Reading a nanobody interface on an ACT domain-containing protein, one round at a time

The target is an ACT domain-containing protein from Treponema, possibly one domain of a longer chain: MTIKQISIFIENRKNALSELTNVLAEHKINIRTLSIADTSDFGIARIIVDNPEQVQAALERSAYIVKVTPVIAVEIPDEAGSLNRILKILADNNRNVEYMYGFTGHKSGTAYMIIRCTDVAETERILDANGIRMASQDELLKC
The binder is a nanobody, and this is the starting design: QVQLQESGGGLVQAGGSLRLSCAASGNLSSIFTVGWYRQAPGKEREFVAAINTAGITSYADSVKGRFTISRDNAKNTVYLQMNSLKPEDTAVYYCASLGGDYWGQGTQVTVSS

Here is the predicted structure of the unmutated complex.
Amino acid sequence: MTIKQISIFIENRKNALSELTNVLAEHKINIRTLSIADTSDFGIARIIVDNPEQVQAALERSAYIVKVTPVIAVEIPDEAGSLNRILKILADNNRNVEYMYGFTGHKSGTAYMIIRCTDVAETERILDANGIRMASQDELLKC
Amino acid sequence: QVQLQESGGGLVQAGGSLRLSCAASGNLSSIFTVGWYRQAPGKEREFVAAINTAGITSYADSVKGRFTISRDNAKNTVYLQMNSLKPEDTAVYYCASLGGDYWGQGTQVTVSS
Repeated sequence: MTIKQISIFIENRKNALSELTNVLAEHKINIRTLSIADTSDFGIARIIVDNPEQVQAALERSAYIVKVTPVIAVEIPDEAGSLNRILKILADNNRNVEYMYGFTGHKSGTAYMIIRCTDVAETERILDANGIRMASQDELLKC
Repeated sequence: QVQLQESGGGLVQAGGSLRLSCAASGNLSSIFTVGWYRQAPGKEREFVAAINTAGITSYADSVKGRFTISRDNAKNTVYLQMNSLKPEDTAVYYCASLGGDYWGQGTQVTVSS
């Protein structure tokens, strides 16, 4: 159940993030979650949105560089150790996790983890085989 | 505060090539990402390509494989190499800074059949 993440390249300068969020607000873009990563040369805003293709087009019209990145959304059960179990499954199966970040669904307060890895299809198969629930794009849109 | 000036437009036969330049001047501490846009008569302005200071690029689907954006940071200049030109590429081409705060005056590209 591959999720389409919008990765937005932002500049390492004052107010870069506030300028981006102003553009998102002007287009009335609903953001389900946001993560910021900083590299030595630039920043990356990672967002999950309802209409990723429309969002990409709108941002490109404002001269943002945008990539659509496939990611996995896993459900984190409300039990102690749930995240550790998921991380152990990934480690035991030699999955290269490039980054991850969490968010909470509005409807039930369900916790999710967004996971970026290099082999999305195999990672999904491994997680499914170990009983880990993954959200589809449609489920996140209704969440 | 920042000025963008396009150059390199002109008349070219279909299948030909042009290279556009976007020279930036003024208070350049705020310019890192430059995009190219185009507007044909009676049509809305459309995105063509963009490049940031790290050399990361994006292209509209209609130009992928034919156009190449590049930059020379020492000259504060961004280039658009346009190959395999088609009559549909006929437009005024503009460069713009990130967020659309600064726009050049435009350069005409005309592709004859």

Residues are numbered sequentially along each chain as shown, so the nanobody numbers are not Kabat or IMGT. Every structure here is a computed model and every outcome a predicted change in binding; nothing has been measured. ACT domains are small folds that often bind amino acids and help regulate enzymes.

The site on the target is a mixed patch. F9 and I10 (strand) and F42 (loop) make a greasy area, with E11 and D41 adding negative charge nearby. Next to it runs the stretch E60, R61, S62, A63, Y64, I65, K67, which goes from the end of a helix through a loop into a strand.

In the starting nanobody, CDR1 residue F32 sits against E11 and R13, and its backbone hydrogen-bonds to E11. T33 also bonds to E11 and rests on I65. In CDR2, I56 covers F9 and F42, A54 touches F42, N52 touches I65, S58 hydrogen-bonds to E60, and the backbone of T57 bonds to K67. In CDR3, L98 lies against E11, A63 and Y64, while the backbone of G99 pairs with that of S62. Two framework residues help: the Y37 side chain bonds to the backbone of E60, R61 and A63, and F47 sits on E60.

The first round makes three mutations, A54G/T57F/D101S. A54 touches F42, T57 contributes its backbone bond to K67, and D101, in CDR3, has no steady contact with the target. The triple mutant comes out ahead in the prediction and becomes the incumbent. G54 now only grazes D41 and F42, F57 keeps the same backbone bond, and S101 still touches nothing steadily. Elsewhere, T33 loses its hydrogen bond to E11, but F32 now reaches I10 and F42. That extra greasy contact may be what helps, though the round can't say which mutation brings it about.

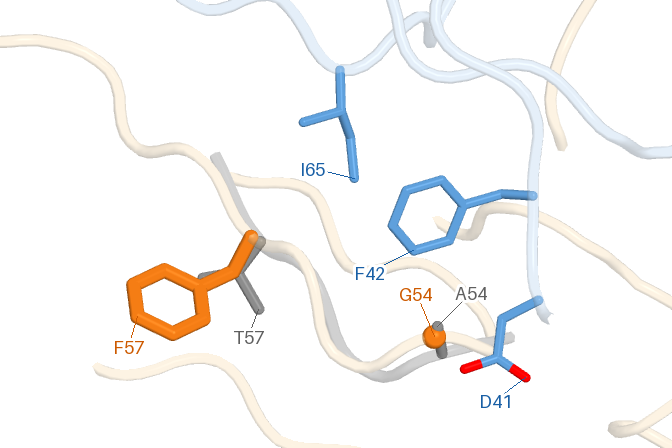
Close-up of T57F and A54G, with the old side chains gray, the new ones orange, and target residues D41, F42 and I65 in blue. Dashes in these pictures mark polar contacts in a single prediction; the description keeps to bonds found in a majority of the models.

Next comes I51F/S58D, both in CDR2. I51 makes only a slight contact with I65, while S58 hydrogen-bonds to E60. The pair is far less likely to bind, by the model, and the incumbent stays. No confident placement comes back, so there are no new contacts to read. A likely contributor is charge: D58 would put a negative group where S58 met the negative E60. The bulkier F51 could matter too.

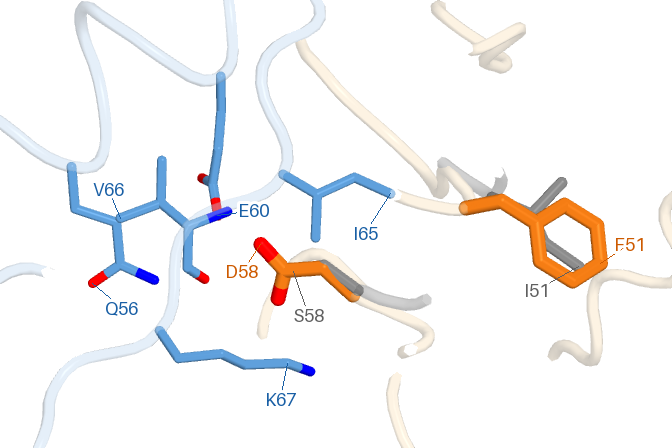
Close-up of S58D and I51F, laid onto the earlier design's pose, with target residues Q56, E60, I65, V66 and K67.

The third round is F32Y/L98V. F32 now covers I10, E11 and F42, and L98 sits on A63 and Y64. This double mutant scores far below the incumbent, which is kept, and the model can't place it with confidence. Tyrosine adds a polar hydroxyl to a ring in greasy surroundings, and valine is smaller than leucine; either change could hurt, and the round doesn't separate them.

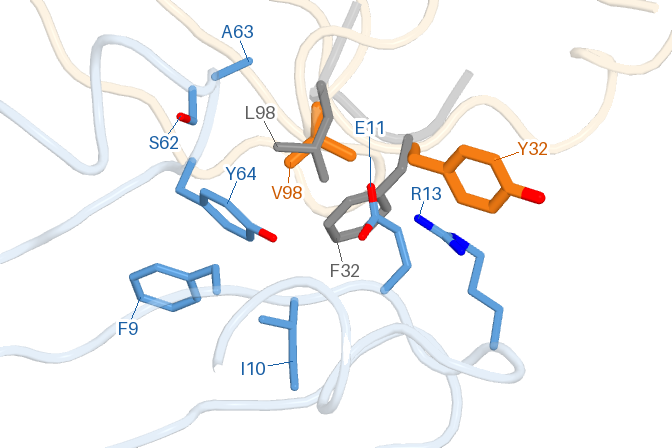
Close-up of F32Y and L98V, with target residues F9, I10, E11, R13, S62, A63 and Y64.

Then I51T/F57Y/S97V. I51 grazes I65, F57 offers its backbone bond to K67, and S97, next to L98 in CDR3, lightly touches A63. The prediction puts this one far behind, so nothing is carried forward. The binding pose is lost, and the old contacts don't explain why, since none of the three side chains was doing much at the interface.

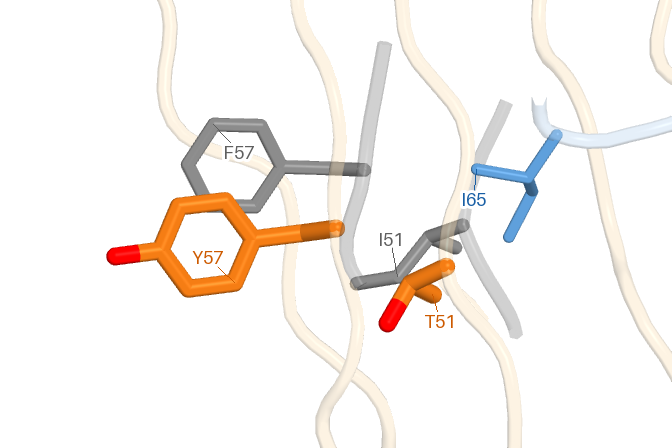
Close-up of F57Y and I51T, with target residue I65.

F32H/N52T returns to CDR1 and adds a CDR2 change. F32 has the same three neighbors as before, and N52 rests on I65. Again the variant lands far below the incumbent, which stands, and no reliable pose is found. Histidine keeps an aromatic ring but is much more polar than phenylalanine, which probably suits I10 and F42 poorly. The part played by N52T is unknown.

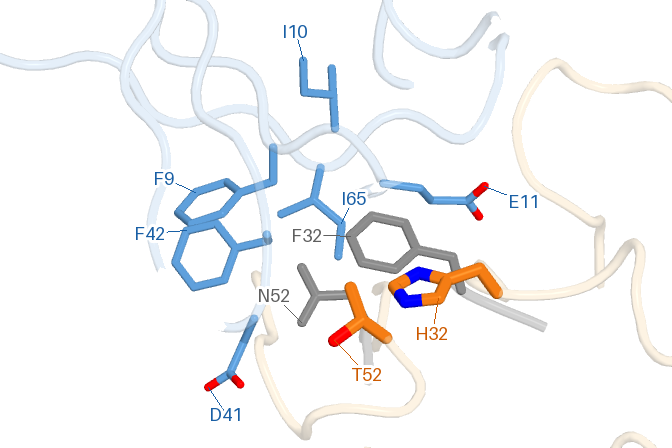
Close-up of F32H and N52T, with target residues F9, I10, E11, D41, F42 and I65.

The following round is A50L/S97G. A50, at the start of CDR2, touches I65, and S97 makes its light contact with A63. This pair is more likely to bind, by the model, and both mutations join the incumbent. L50 now covers A63 as well as I65, while G97 touches A63 as lightly as the serine did. The larger greasy side chain at 50 is the more visible gain, but the two mutations were never tested apart.

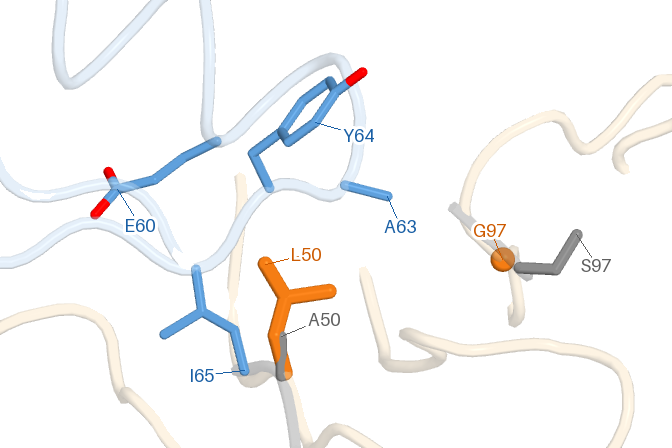
Close-up of A50L and S97G, with target residues E60, A63, Y64 and I65.

From that new incumbent comes T33L/G54L/S58G. T33 rests on I65, G54 grazes F42, and S58, no longer bonded to E60, just brushes I65 and K67. The triple mutant falls far behind in the prediction and is dropped. With no trustworthy pose, the cause stays open. Two of the changes add bulk where a small residue had fitted, which may be too much for a close-packed surface.

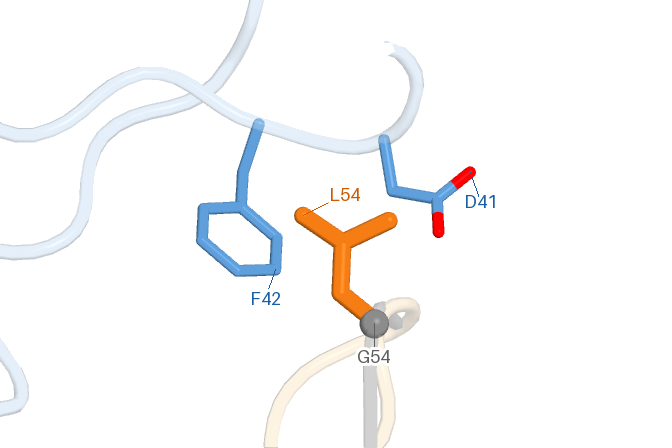
Close-up of G54L, laid onto the earlier design's pose, with target residues D41 and F42.

T33W/L50F/I56L changes three contact residues at once: T33 on I65, L50 on A63 and I65, and I56 on F9 and F42. The model rates it far less likely to bind, and the incumbent holds. The pose doesn't survive. All three new side chains are greasy, so lost greasiness is not the problem; the size of the tryptophan and phenylalanine is a plausible one.

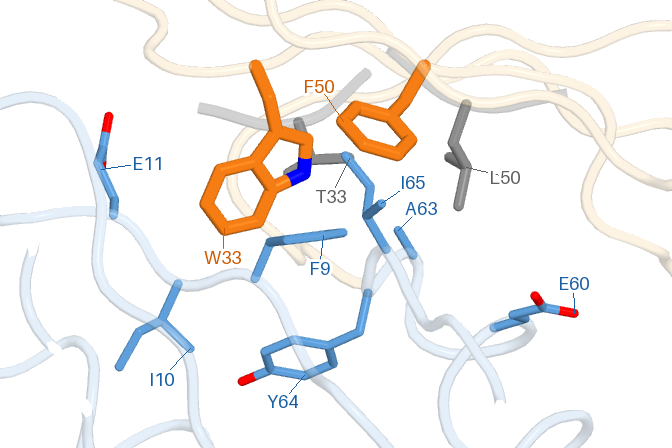
Close-up of T33W and L50F, with target residues F9, I10, E11, E60, A63, Y64 and I65.

I56Q/S58Q puts glutamine at two CDR2 positions, I56 against F9 and F42, and S58 brushing I65 and K67. It scores below the incumbent, plainly but not drastically, and isn't kept. This time the pose holds. Q58 gains hydrogen bonds to E60 and to the backbone of V66, and also rests on I65. Q56 still meets F9 and now I65, but loses F42. The new polar bonds apparently don't make up for placing a polar side chain on a greasy patch.

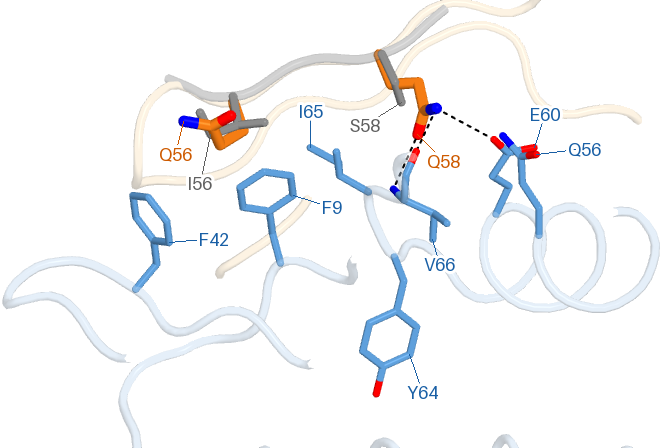
Close-up of I56Q and S58Q, with target residues F9, F42, Q56, E60, Y64, I65 and V66.

T33I/L50A/F57T follows, and two of its changes restore starting residues. T33 rests on I65, L50 covers A63 and I65, and F57 gives its backbone bond to K67. The result is far behind the incumbent, with no dependable placement. A50 gives up greasy surface that L50 supplied, which may be part of it. Still, the starting design was placed with both A50 and T57, so T33I or the combination must matter as well.

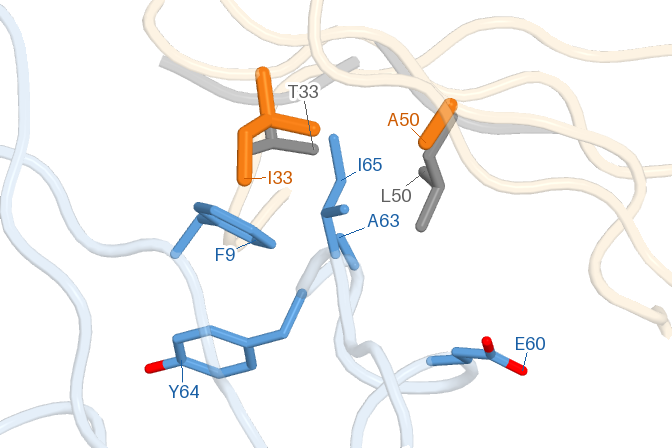
Close-up of T33I and L50A, with target residues F9, E60, A63, Y64 and I65.

T33S/F57Y/G97I touches the same T33 contact with I65, the same F57 backbone bond to K67, and G97's light touch on A63. By the model it is much less likely to bind, and the incumbent remains. Once more there is no confident pose. Serine is only slightly smaller than threonine, so the jump from glycine to bulky isoleucine at 97 is the more obvious suspect, though not a proven one.

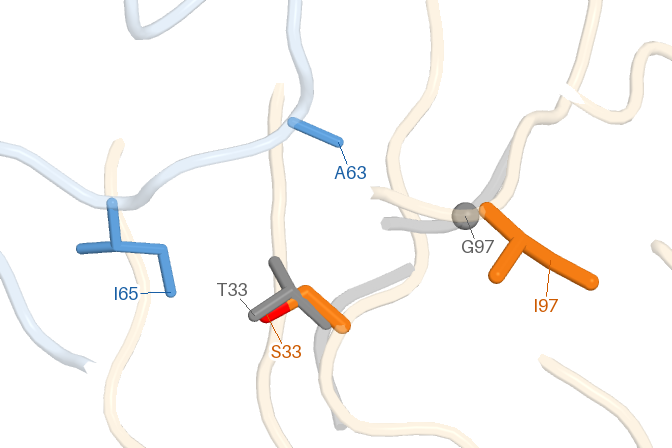
Close-up of T33S and G97I, laid onto the earlier design's pose, with target residues A63 and I65.

F32V/L98I alters two greasy contacts. F32 by now covers F9, I10, E11 and F42, and L98 still sits on A63 and Y64. The pair scores far below the incumbent and goes no further, its pose gone. Both replacements are greasy too, so the likelier issue is size and shape: valine is much smaller than phenylalanine and has no ring.

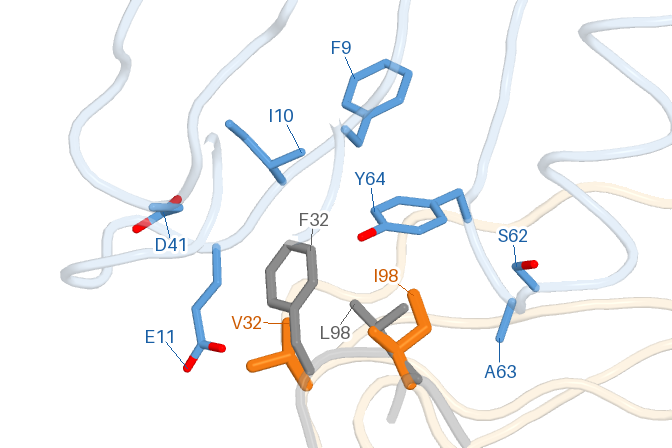
Close-up of L98I and F32V, laid onto the earlier design's pose, with target residues F9, I10, E11, D41, S62, A63 and Y64.

In F32R/L50F/G97V, F32 has those same four neighbors, L50 covers A63 and I65, and G97 brushes A63. It comes out far behind, and the incumbent is unchanged. The model finds no convincing pose. Arginine could in principle pair with E11 or D41, but a charged side chain is a poor match for F9, I10 and F42. The added bulk at 50 and 97 may also count.

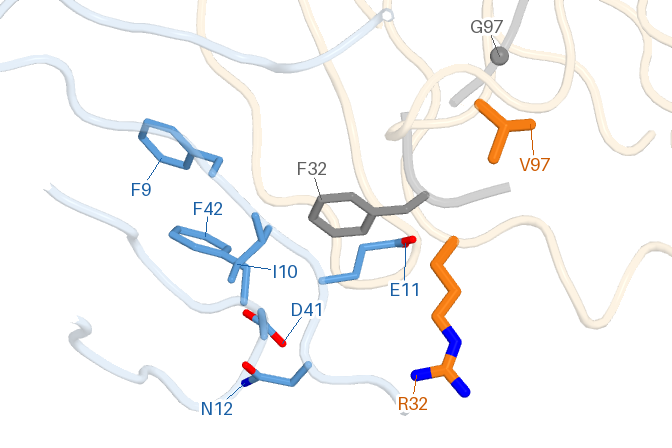
Close-up of F32R and G97V, with target residues F9, I10, E11, N12, D41 and F42.

F32S/G54F removes a ring at 32, where F32 meets F9, I10, E11 and F42, and adds one at 54, where G54 only grazes F42. The swap is less likely to bind, by the model, a clear loss but not a collapse, and it is not adopted. S32 hydrogen-bonds to E11 but no longer reaches F9, I10 or F42. F54 does settle on D41 and F42, yet this seems not to replace what F32 covered.

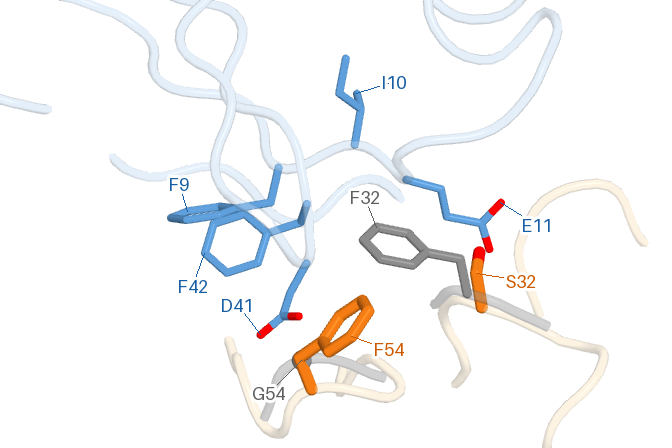
Close-up of F32S and G54F, with target residues F9, I10, E11, D41 and F42.

F57K/S58P/L98M changes F57 with its backbone bond to K67, S58 with its slight touch on I65 and K67, and L98 on A63 and Y64. The prediction places it far behind, and the incumbent stays. No steady pose is left to inspect. K57 brings a positive charge close to the positive K67, and proline stiffens the chain beside that backbone bond; either could contribute.

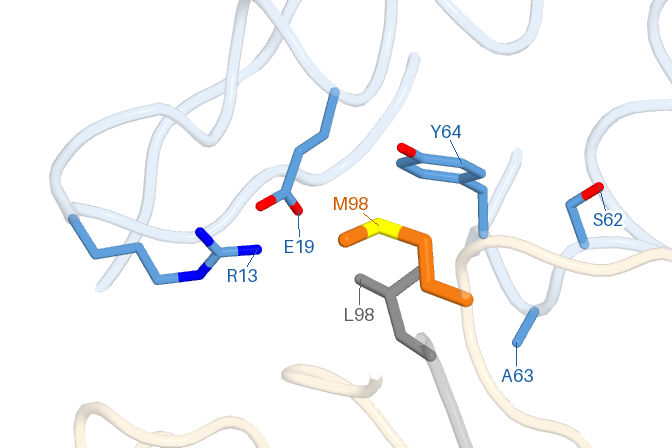
Close-up of L98M, with target residues R13, E19, S62, A63 and Y64.

That leaves the A50L/S97G round's design as the overall best, differing from the start by A50L, A54G, T57F, S97G and D101S: QVQLQESGGGLVQAGGSLRLSCAASGNLSSIFTVGWYRQAPGKEREFVALINTGGIFSYADSVKGRFTISRDNAKNTVYLQMNSLKPEDTAVYYCAGLGGSYWGQGTQVTVSS
It ranks far above the starting design in the prediction, and the modelled interface carries moderate confidence.

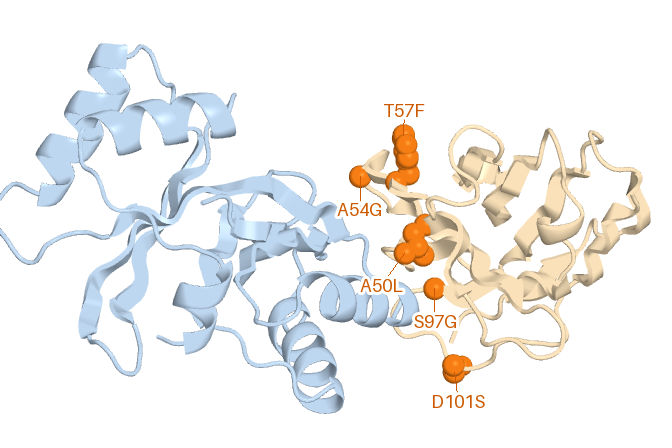
The whole final complex, with the target pale blue, the binder pale orange, and the side chains that differ from the start as orange spheres.

So what does this target want from a binder? The predictions favor a greasy aromatic at 32, covering F9, I10 and F42 beside E11. Tyrosine, histidine, valine, arginine and serine all lost there, though always alongside another mutation. I56 shares F9 and F42, and neither glutamine nor leucine improved on it in combination. At 50, a mid-sized greasy side chain over A63 and I65 looks best: leucine arrived with a gain, while rounds with phenylalanine or a return to alanine failed. L98 is worth keeping on A63 and Y64, since valine, isoleucine and methionine all came with large losses.

Small residues seem to suit 33, 54 and 97. T33 sits on I65, and no replacement for it, larger or smaller, came through. Glycine at 54 and 97 came in with gains, and bulkier side chains there only appeared in losing rounds. At 57 the contact with K67 comes from the backbone, so the benefit of phenylalanine is unclear, but tyrosine, threonine and lysine did not beat it. Y37 and F47 were never varied, and their contacts around E60 to A63 are a reason to leave them alone. The things to avoid are polar or charged groups facing F9, I10 and F42, extra negative charge near E60, and added bulk where the fit is already close. Because every round combined mutations, single changes would be the best way to test each of these points.